Researcher: The target is a MarR family DNA-binding transcriptional regulator from Bacteroidota, possibly just one domain of it.

Target sequence: MTDQQVQQIRSFNRFYTDLLGLLDSHLLDSPYSLAEGRILFEIASNGECRASDIIETLSIDKGYLSRILKKFEKEGLIERKASENDKRASVLSLTQPGMKVFKELDAASNQQIEKITANLDDSKLETLVSSMTRILQILR

Starting binder, an 81-residue minibinder: PSAFEEFIEELKEAKKEAVEAVESGKWDLADISRKRNEAFDEEDRRVAENNMSEEEESKIDKLIINFYENVSLYYIYLYKL

Computed backbone of the complex, before any changes:
Amino acid sequence: MTDQQVQQIRSFNRFYTDLLGLLDSHLLDSPYSLAEGRILFEIASNGECRASDIIETLSIDKGYLSRILKKFEKEGLIERKASENDKRASVLSLTQPGMKVFKELDAASNQQIEKITANLDDSKLETLVSSMTRILQILR
Amino acid sequence: PSAFEEFIEELKEAKKEAVEAVESGKWDLADISRKRNEAFDEEDRRVAENNMSEEEESKIDKLIINFYENVSLYYIYLYKL
């Protein structure tokens, strides 16, 4: 990789993190941090979500995750259930209040994308999405 | 001031020190993570020693999470982008 290629990728990273507000202290004007929002998303997206799955997917400190999950349990946002495949294992799921919080964050995320793309015509939107799809194919 | 209010003020000072340590290059992300874990350990001691309510503990948890994520984001802004 050339020095120019490194700088071009870093320039995109600076632009894109700013565009999405990823360095904001509160996710989408919610009382939740980015890490908390990602954890809720992982639990919502998986039928059998274990703490070990979240650690692997997010590369998050195990002790820190344990604290966040305990906080979410106290707030009534998540619950633990026995796995149908192994009754000694537990899986995480959202409660109805947890699902409501997740759906509000999800809707706010969609609205942010709509705002960012509001001035793009259909041709530019198609190019944007296809370019992002190609990036995923390269880096995944 | 209550034990709760005293700890809140200590956490605000710890955040200031963390920001200064990041700005000066003294701390990286591993240091921030270690300091966050130390804050949680100290919370556990303070909650037990002062019989803090579940509501007070929940507020402290939220502040520790928010403060050290803000410091981590600041580190990323300064050194990773």

Where does the binder sit?

Modeller: Its second and third helices lie against target Y64, R67 and K74. The third continues past target L23, and the chain ends beside target R10, N13, R14 and T17. All structures here are computed, so every effect on binding is a prediction, not a measurement.

Researcher: The starting binder is our template, the best design so far. In helix 2, its S33 grazes target D61, and F40 packs against target Y64 and R67. Does S33→F + F40→Q improve, impair or maintain binding?

Modeller: It likely impairs binding, and no reliable pose emerges. Glutamine may cover Y64 and R67 less well than an aromatic ring, or the new phenylalanine may crowd its neighbours.

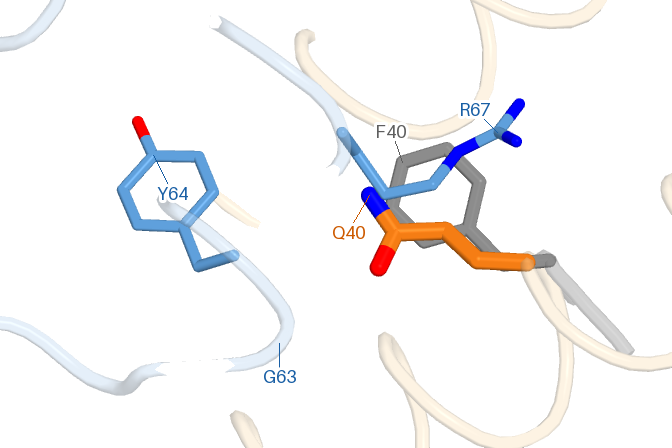
F40→Q near target G63, Y64 and R67, with the old side chain gray, the new one orange and target residues blue. Throughout, dashed lines are the polar contacts of just the one model drawn; a bond that most other predictions lack is treated as absent in the text.

Researcher: How would you categorise D41→E + K80→L? D41, in helix 2, brushes target R67, while K80, in helix 3, has no lasting target contact.

Modeller: Affinity-neutral, by prediction. E41 keeps the charge and still just brushes R67, and L80 hardly reaches target R10. Both seem peripheral, and the template stays.

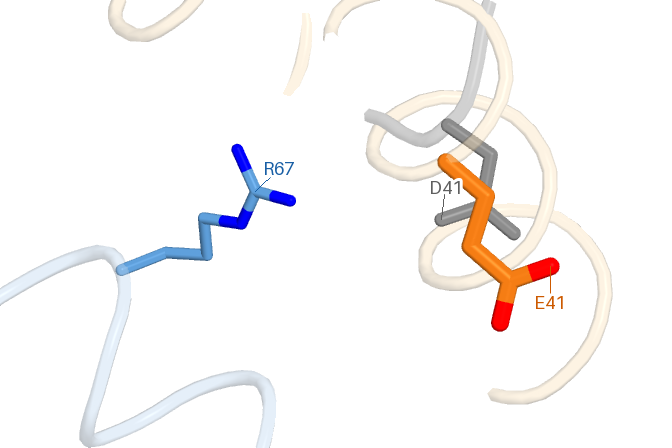
D41→E beside target R67.

Researcher: N37 in helix 2 and N70 in helix 3 skim target D61 and S25, respectively. Does N37→K + N70→H gain or lose affinity?

Modeller: Neither is predicted, so the template stands. The new residues find no steady partners, even with an aspartate near the lysine. Binder I65 picks up packing against target K71, without evident benefit.

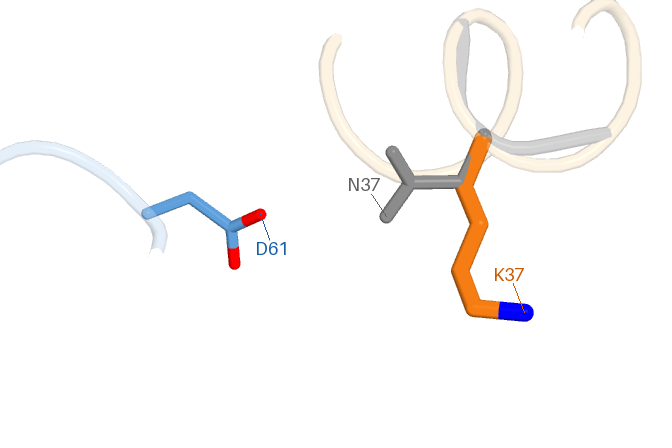
N37→K beside target D61.

Researcher: L73, in helix 3, rests on target L23. The terminal L81 packs against target N13, R14 and T17, and its backbone hydrogen-bonds to target R10 and R14. What is your estimate for L73→M + L81→K?

Modeller: It likely impairs binding severely, with no dependable pose. Lysine brings positive charge toward two arginines, which may repel it, though the more flexible methionine could also loosen the L23 contact.

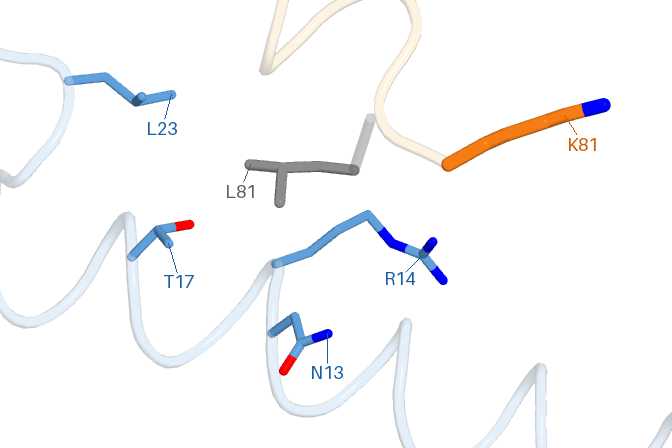
L81→K laid onto the template's pose, near target N13, R14, T17 and L23.

Researcher: Categorise R36→K + L81→S. R36, in helix 2, lies against target Y64, and L81 meets the target's R14 and T17 patch.

Modeller: Strongly affinity-reducing in the prediction, and the placement is uncertain. Serine can offer the same backbone hydrogen bonds, so lost leucine packing is a plausible cause. Lysine also lacks arginine's flat guanidinium group, which could matter against Y64.

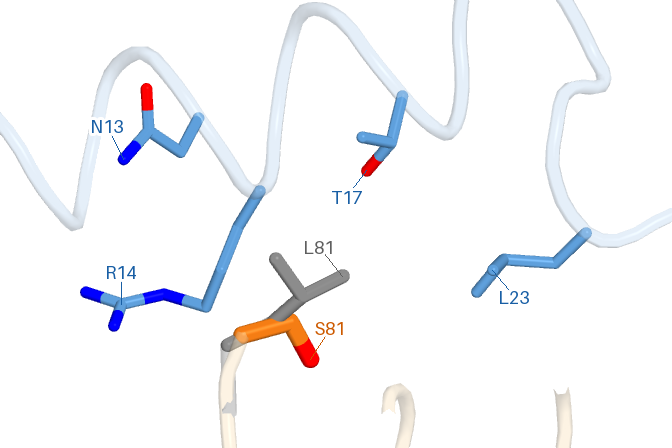
L81→S laid onto the template's pose, near target N13, R14, T17 and L23.

Researcher: In helix 3, E69 hydrogen-bonds to target S33 and Y64 and packs on that tyrosine, while L73 touches target L23. Is E69→S + L73→I a gain or a loss?

Modeller: A predicted loss. S69 hardly reaches Y64 and makes neither hydrogen bond, whereas I73 still packs on L23. That points toward serine being too short, although isoleucine, less suited to helices, may contribute.

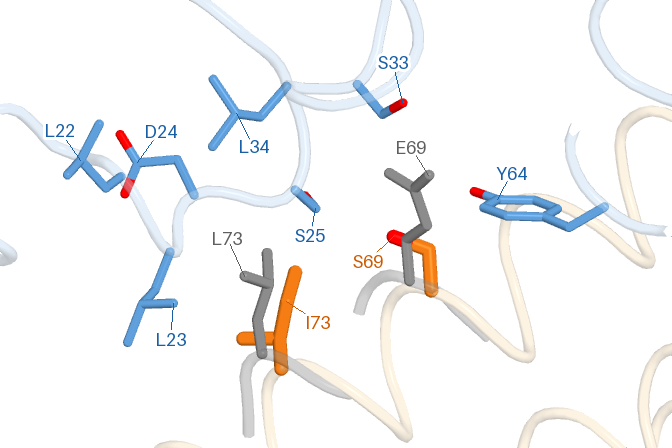
E69→S + L73→I near target L23, S33 and Y64.

Researcher: Estimate the effect of E43→I + N70→S. E43, in helix 2, forms a salt bridge with target R67, and N70 grazes target S25.

Modeller: It likely maintains binding, leaving the template unchanged. I43 and S70 make only glancing contact with those partners. Binder E57 and D61 now form salt bridges with R67, which may compensate for the lost one.

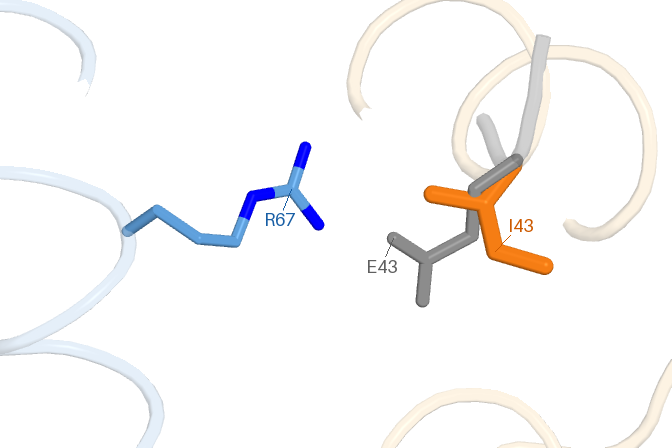
E43→I beside target R67.

Researcher: Which category fits I65→L + N66→Q, both in helix 3? I65 packs against target Y64, and N66 brushes target S25.

Modeller: Affinity-enhancing, as modelled, so this becomes the template. L65 still packs on Y64, and Q66 has no steady contact. Salt bridges appear from binder R36 to target D61, binder D61 to target R67, and binder K62 to target E75, while binder E69 loses its hydrogen bond to target S33. Both new residues favor helices more than the old ones and may seat helix 3 better, but their effects cannot be separated.

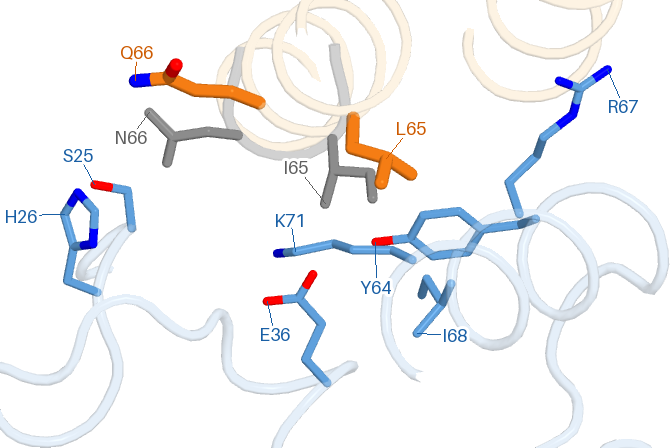
I65→L + N66→Q near target S25, Y64, R67, I68 and K71.

Researcher: F40 now packs on target R67, and K80 has no steady partner. Does F40→W + K80→L gain or lose affinity?

Modeller: It is predicted to lose affinity. W40 covers target Y64 and R67 and makes a backbone hydrogen bond with R67, while L80 skims target R10. However, binder E69 and I76 stop packing on target S33 and L23, respectively. Perhaps a local gain comes at the expense of the fit along helix 3.

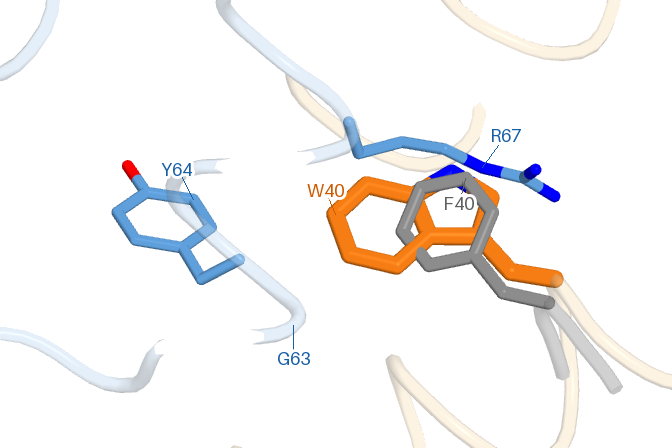
F40→W near target G63, Y64 and R67.

Researcher: What do you expect from R36→Q + L81→F? R36 pairs with target D61 and packs on target Y64. L81 packs on target R14 and T17, with backbone hydrogen bonds to target R10 and R14.

Modeller: It likely impairs binding greatly, and the pose is unreliable. Glutamine cannot form the salt bridge. Phenylalanine is hydrophobic like leucine, but its broad ring may not fit the same space.

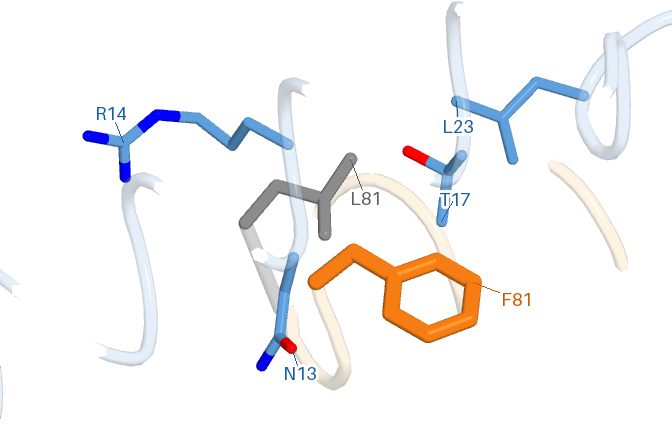
L81→F near target N13, R14, T17 and L23.

Researcher: Categorise R36→F + S58→T. R36 has those contacts with target D61 and Y64, and S58, in helix 3, just reaches target K74.

Modeller: Predicted to be affinity-enhancing, making it the new template. T58 hydrogen-bonds to K74, and binder Y68 now packs on target Y64. F36 has no steady contact, binder E57 loses its salt bridge to K74, and binder I76 leaves target L23. The new contacts may outweigh these losses. Arginine at 36 appears dispensable, which casts more suspicion on L81 in the variants changing both.

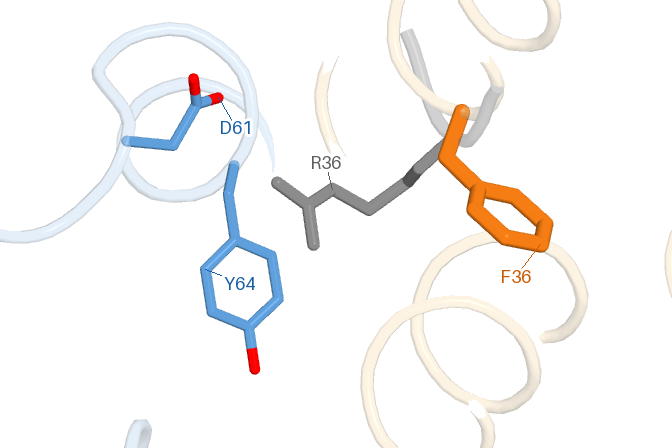
R36→F near target D61 and Y64.

Researcher: L65 packs against target Y64, R67 and I68, and L73 against target L23. Which way does affinity move with L65→Q + L73→I?

Modeller: It drops sharply in the prediction, with no trustworthy pose. A polar amide probably suits the nonpolar surfaces of Y64 and I68 poorly. Still, both variants containing I73 fare worse, so it may share the blame.

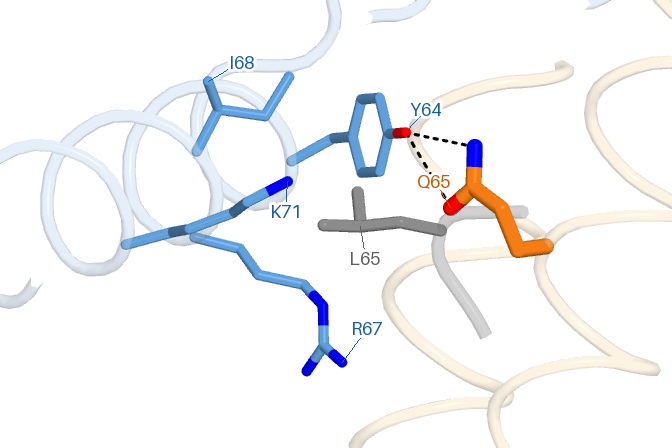
L65→Q near target Y64, R67, I68 and K71.

Researcher: Estimate F40→W + E54→S. F40 rests on target R67, and E54, near the start of helix 3, grazes target K74.

Modeller: It likely improves binding and becomes the template. W40 packs on both target Y64 and R67, while S54 still only grazes K74. The larger ring plausibly helps, but it also appears in the less favorable variant with K80→L, so its value may depend on the accompanying edit or the template.

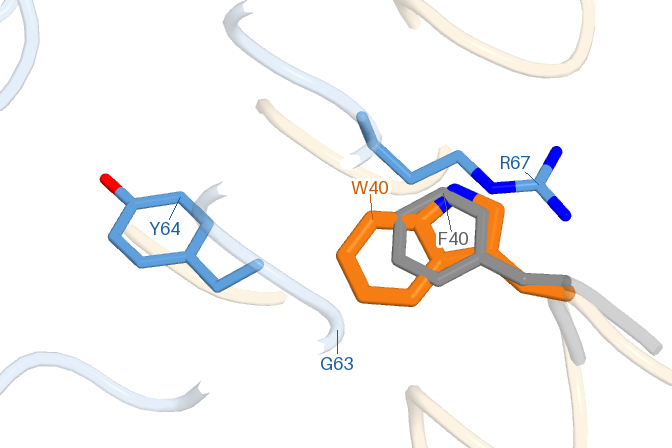
F40→W near target G63, Y64 and R67.

Researcher: How do you categorise S54→D + T58→D? S54 brushes target K74, and T58 hydrogen-bonds to it.

Modeller: Affinity-neutral, as computed, so the template holds. D54 stays marginal, D58 packs on K74, and binder W40 adds contact with target G63. Neither aspartate forms a salt bridge with K74, perhaps explaining why the added charge brings no gain.

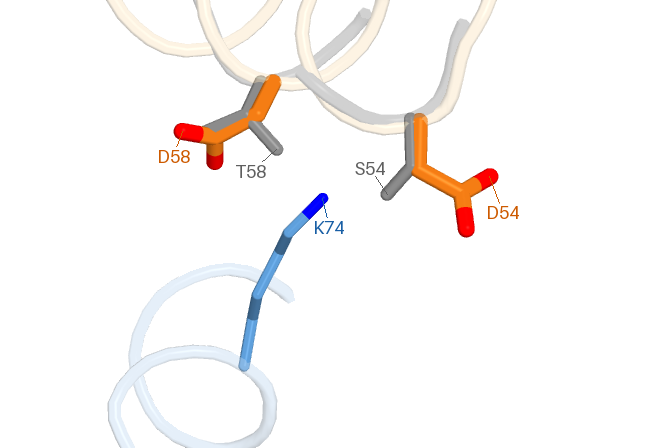
S54→D + T58→D beside target K74.

Researcher: Y68, in helix 3, packs on target Y64. L81 packs on target N13, R14 and T17 and retains its backbone hydrogen bonds. Does Y68→R + L81→Q gain or lose?

Modeller: A large loss of affinity is predicted, and the binder has no clear placement. The variant gives up an aromatic contact and makes the terminal side chain polar, and either could weaken the packing.

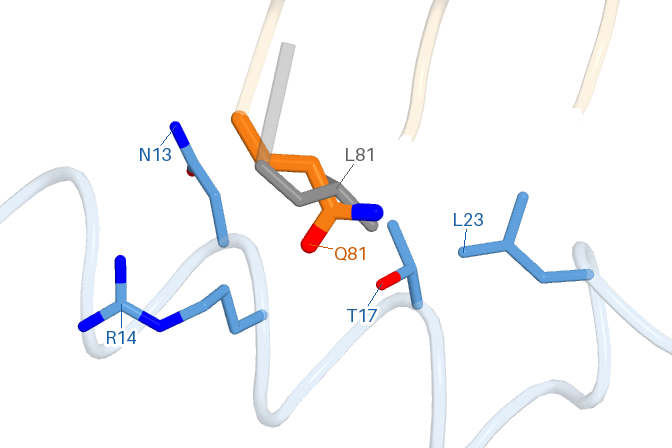
L81→Q near target N13, R14, T17 and L23.

Researcher: What is your estimate for E43→D + L81→E? E43 forms a salt bridge with target R67, and L81 has the same contacts around target R14.

Modeller: It likely impairs binding severely, leaving no convincing pose. Since a variant with I43 holds up, position 81 is the stronger suspect. Even a charge complementary to the nearby arginines seems unable to replace leucine's fit.

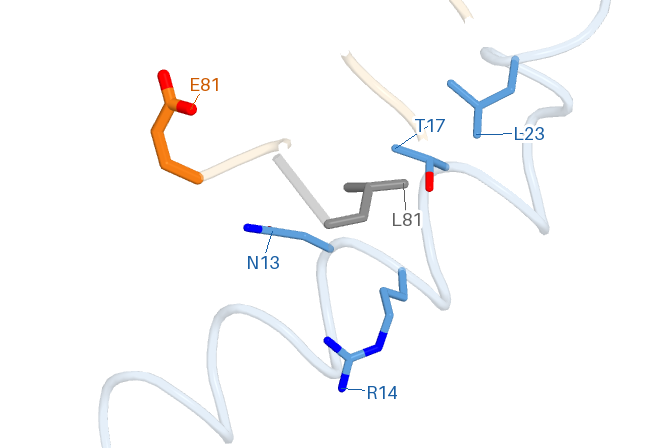
L81→E laid onto the template's pose, near target N13, R14, T17 and L23.

Researcher: Which design is best overall?

Modeller: The one carrying R36→F + F40→W + E54→S + S58→T + I65→L + N66→Q. It is predicted to bind far better than the start, with a confidently modelled interface.

Final sequence: PSAFEEFIEELKEAKKEAVEAVESGKWDLADISRKFNEAWDEEDRRVAENNMSSEEETKIDKLILQFYENVSLYYIYLYKL

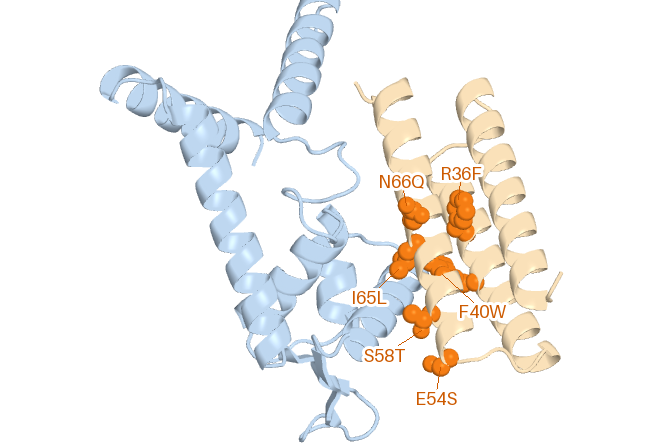
The final complex, with the target pale blue, the binder pale orange and side chains differing from the start as orange spheres.

Researcher: What does this target want from a binder?

Modeller: The predictions favor aromatic and aliphatic packing around target Y64, supplied by binder W40, L65 and Y68, with E69 long enough to hydrogen-bond to target Y64 and S33. Binder L73 and Y77 cover target L23. They also favor a terminal L81 against target N13, R14 and T17, its backbone bonded to target R10 and R14. Every variant replacing that leucine fares far worse, though each carries a second edit.

Charged and polar partners complete the interface. Binder E43, D44 and D61 pair with target R67, binder E57 and D61 with target K70, and binder K62 with target E75, while binder T58 hydrogen-bonds to target K74. Individual salt bridges can be replaceable, and binder positions 37, 41, 54 and 70 appear tolerant.

The predictions argue against replacing L81 or L73, shortening E69, or putting polar side chains in place of the binder's packing residues at 40, 65 and 68.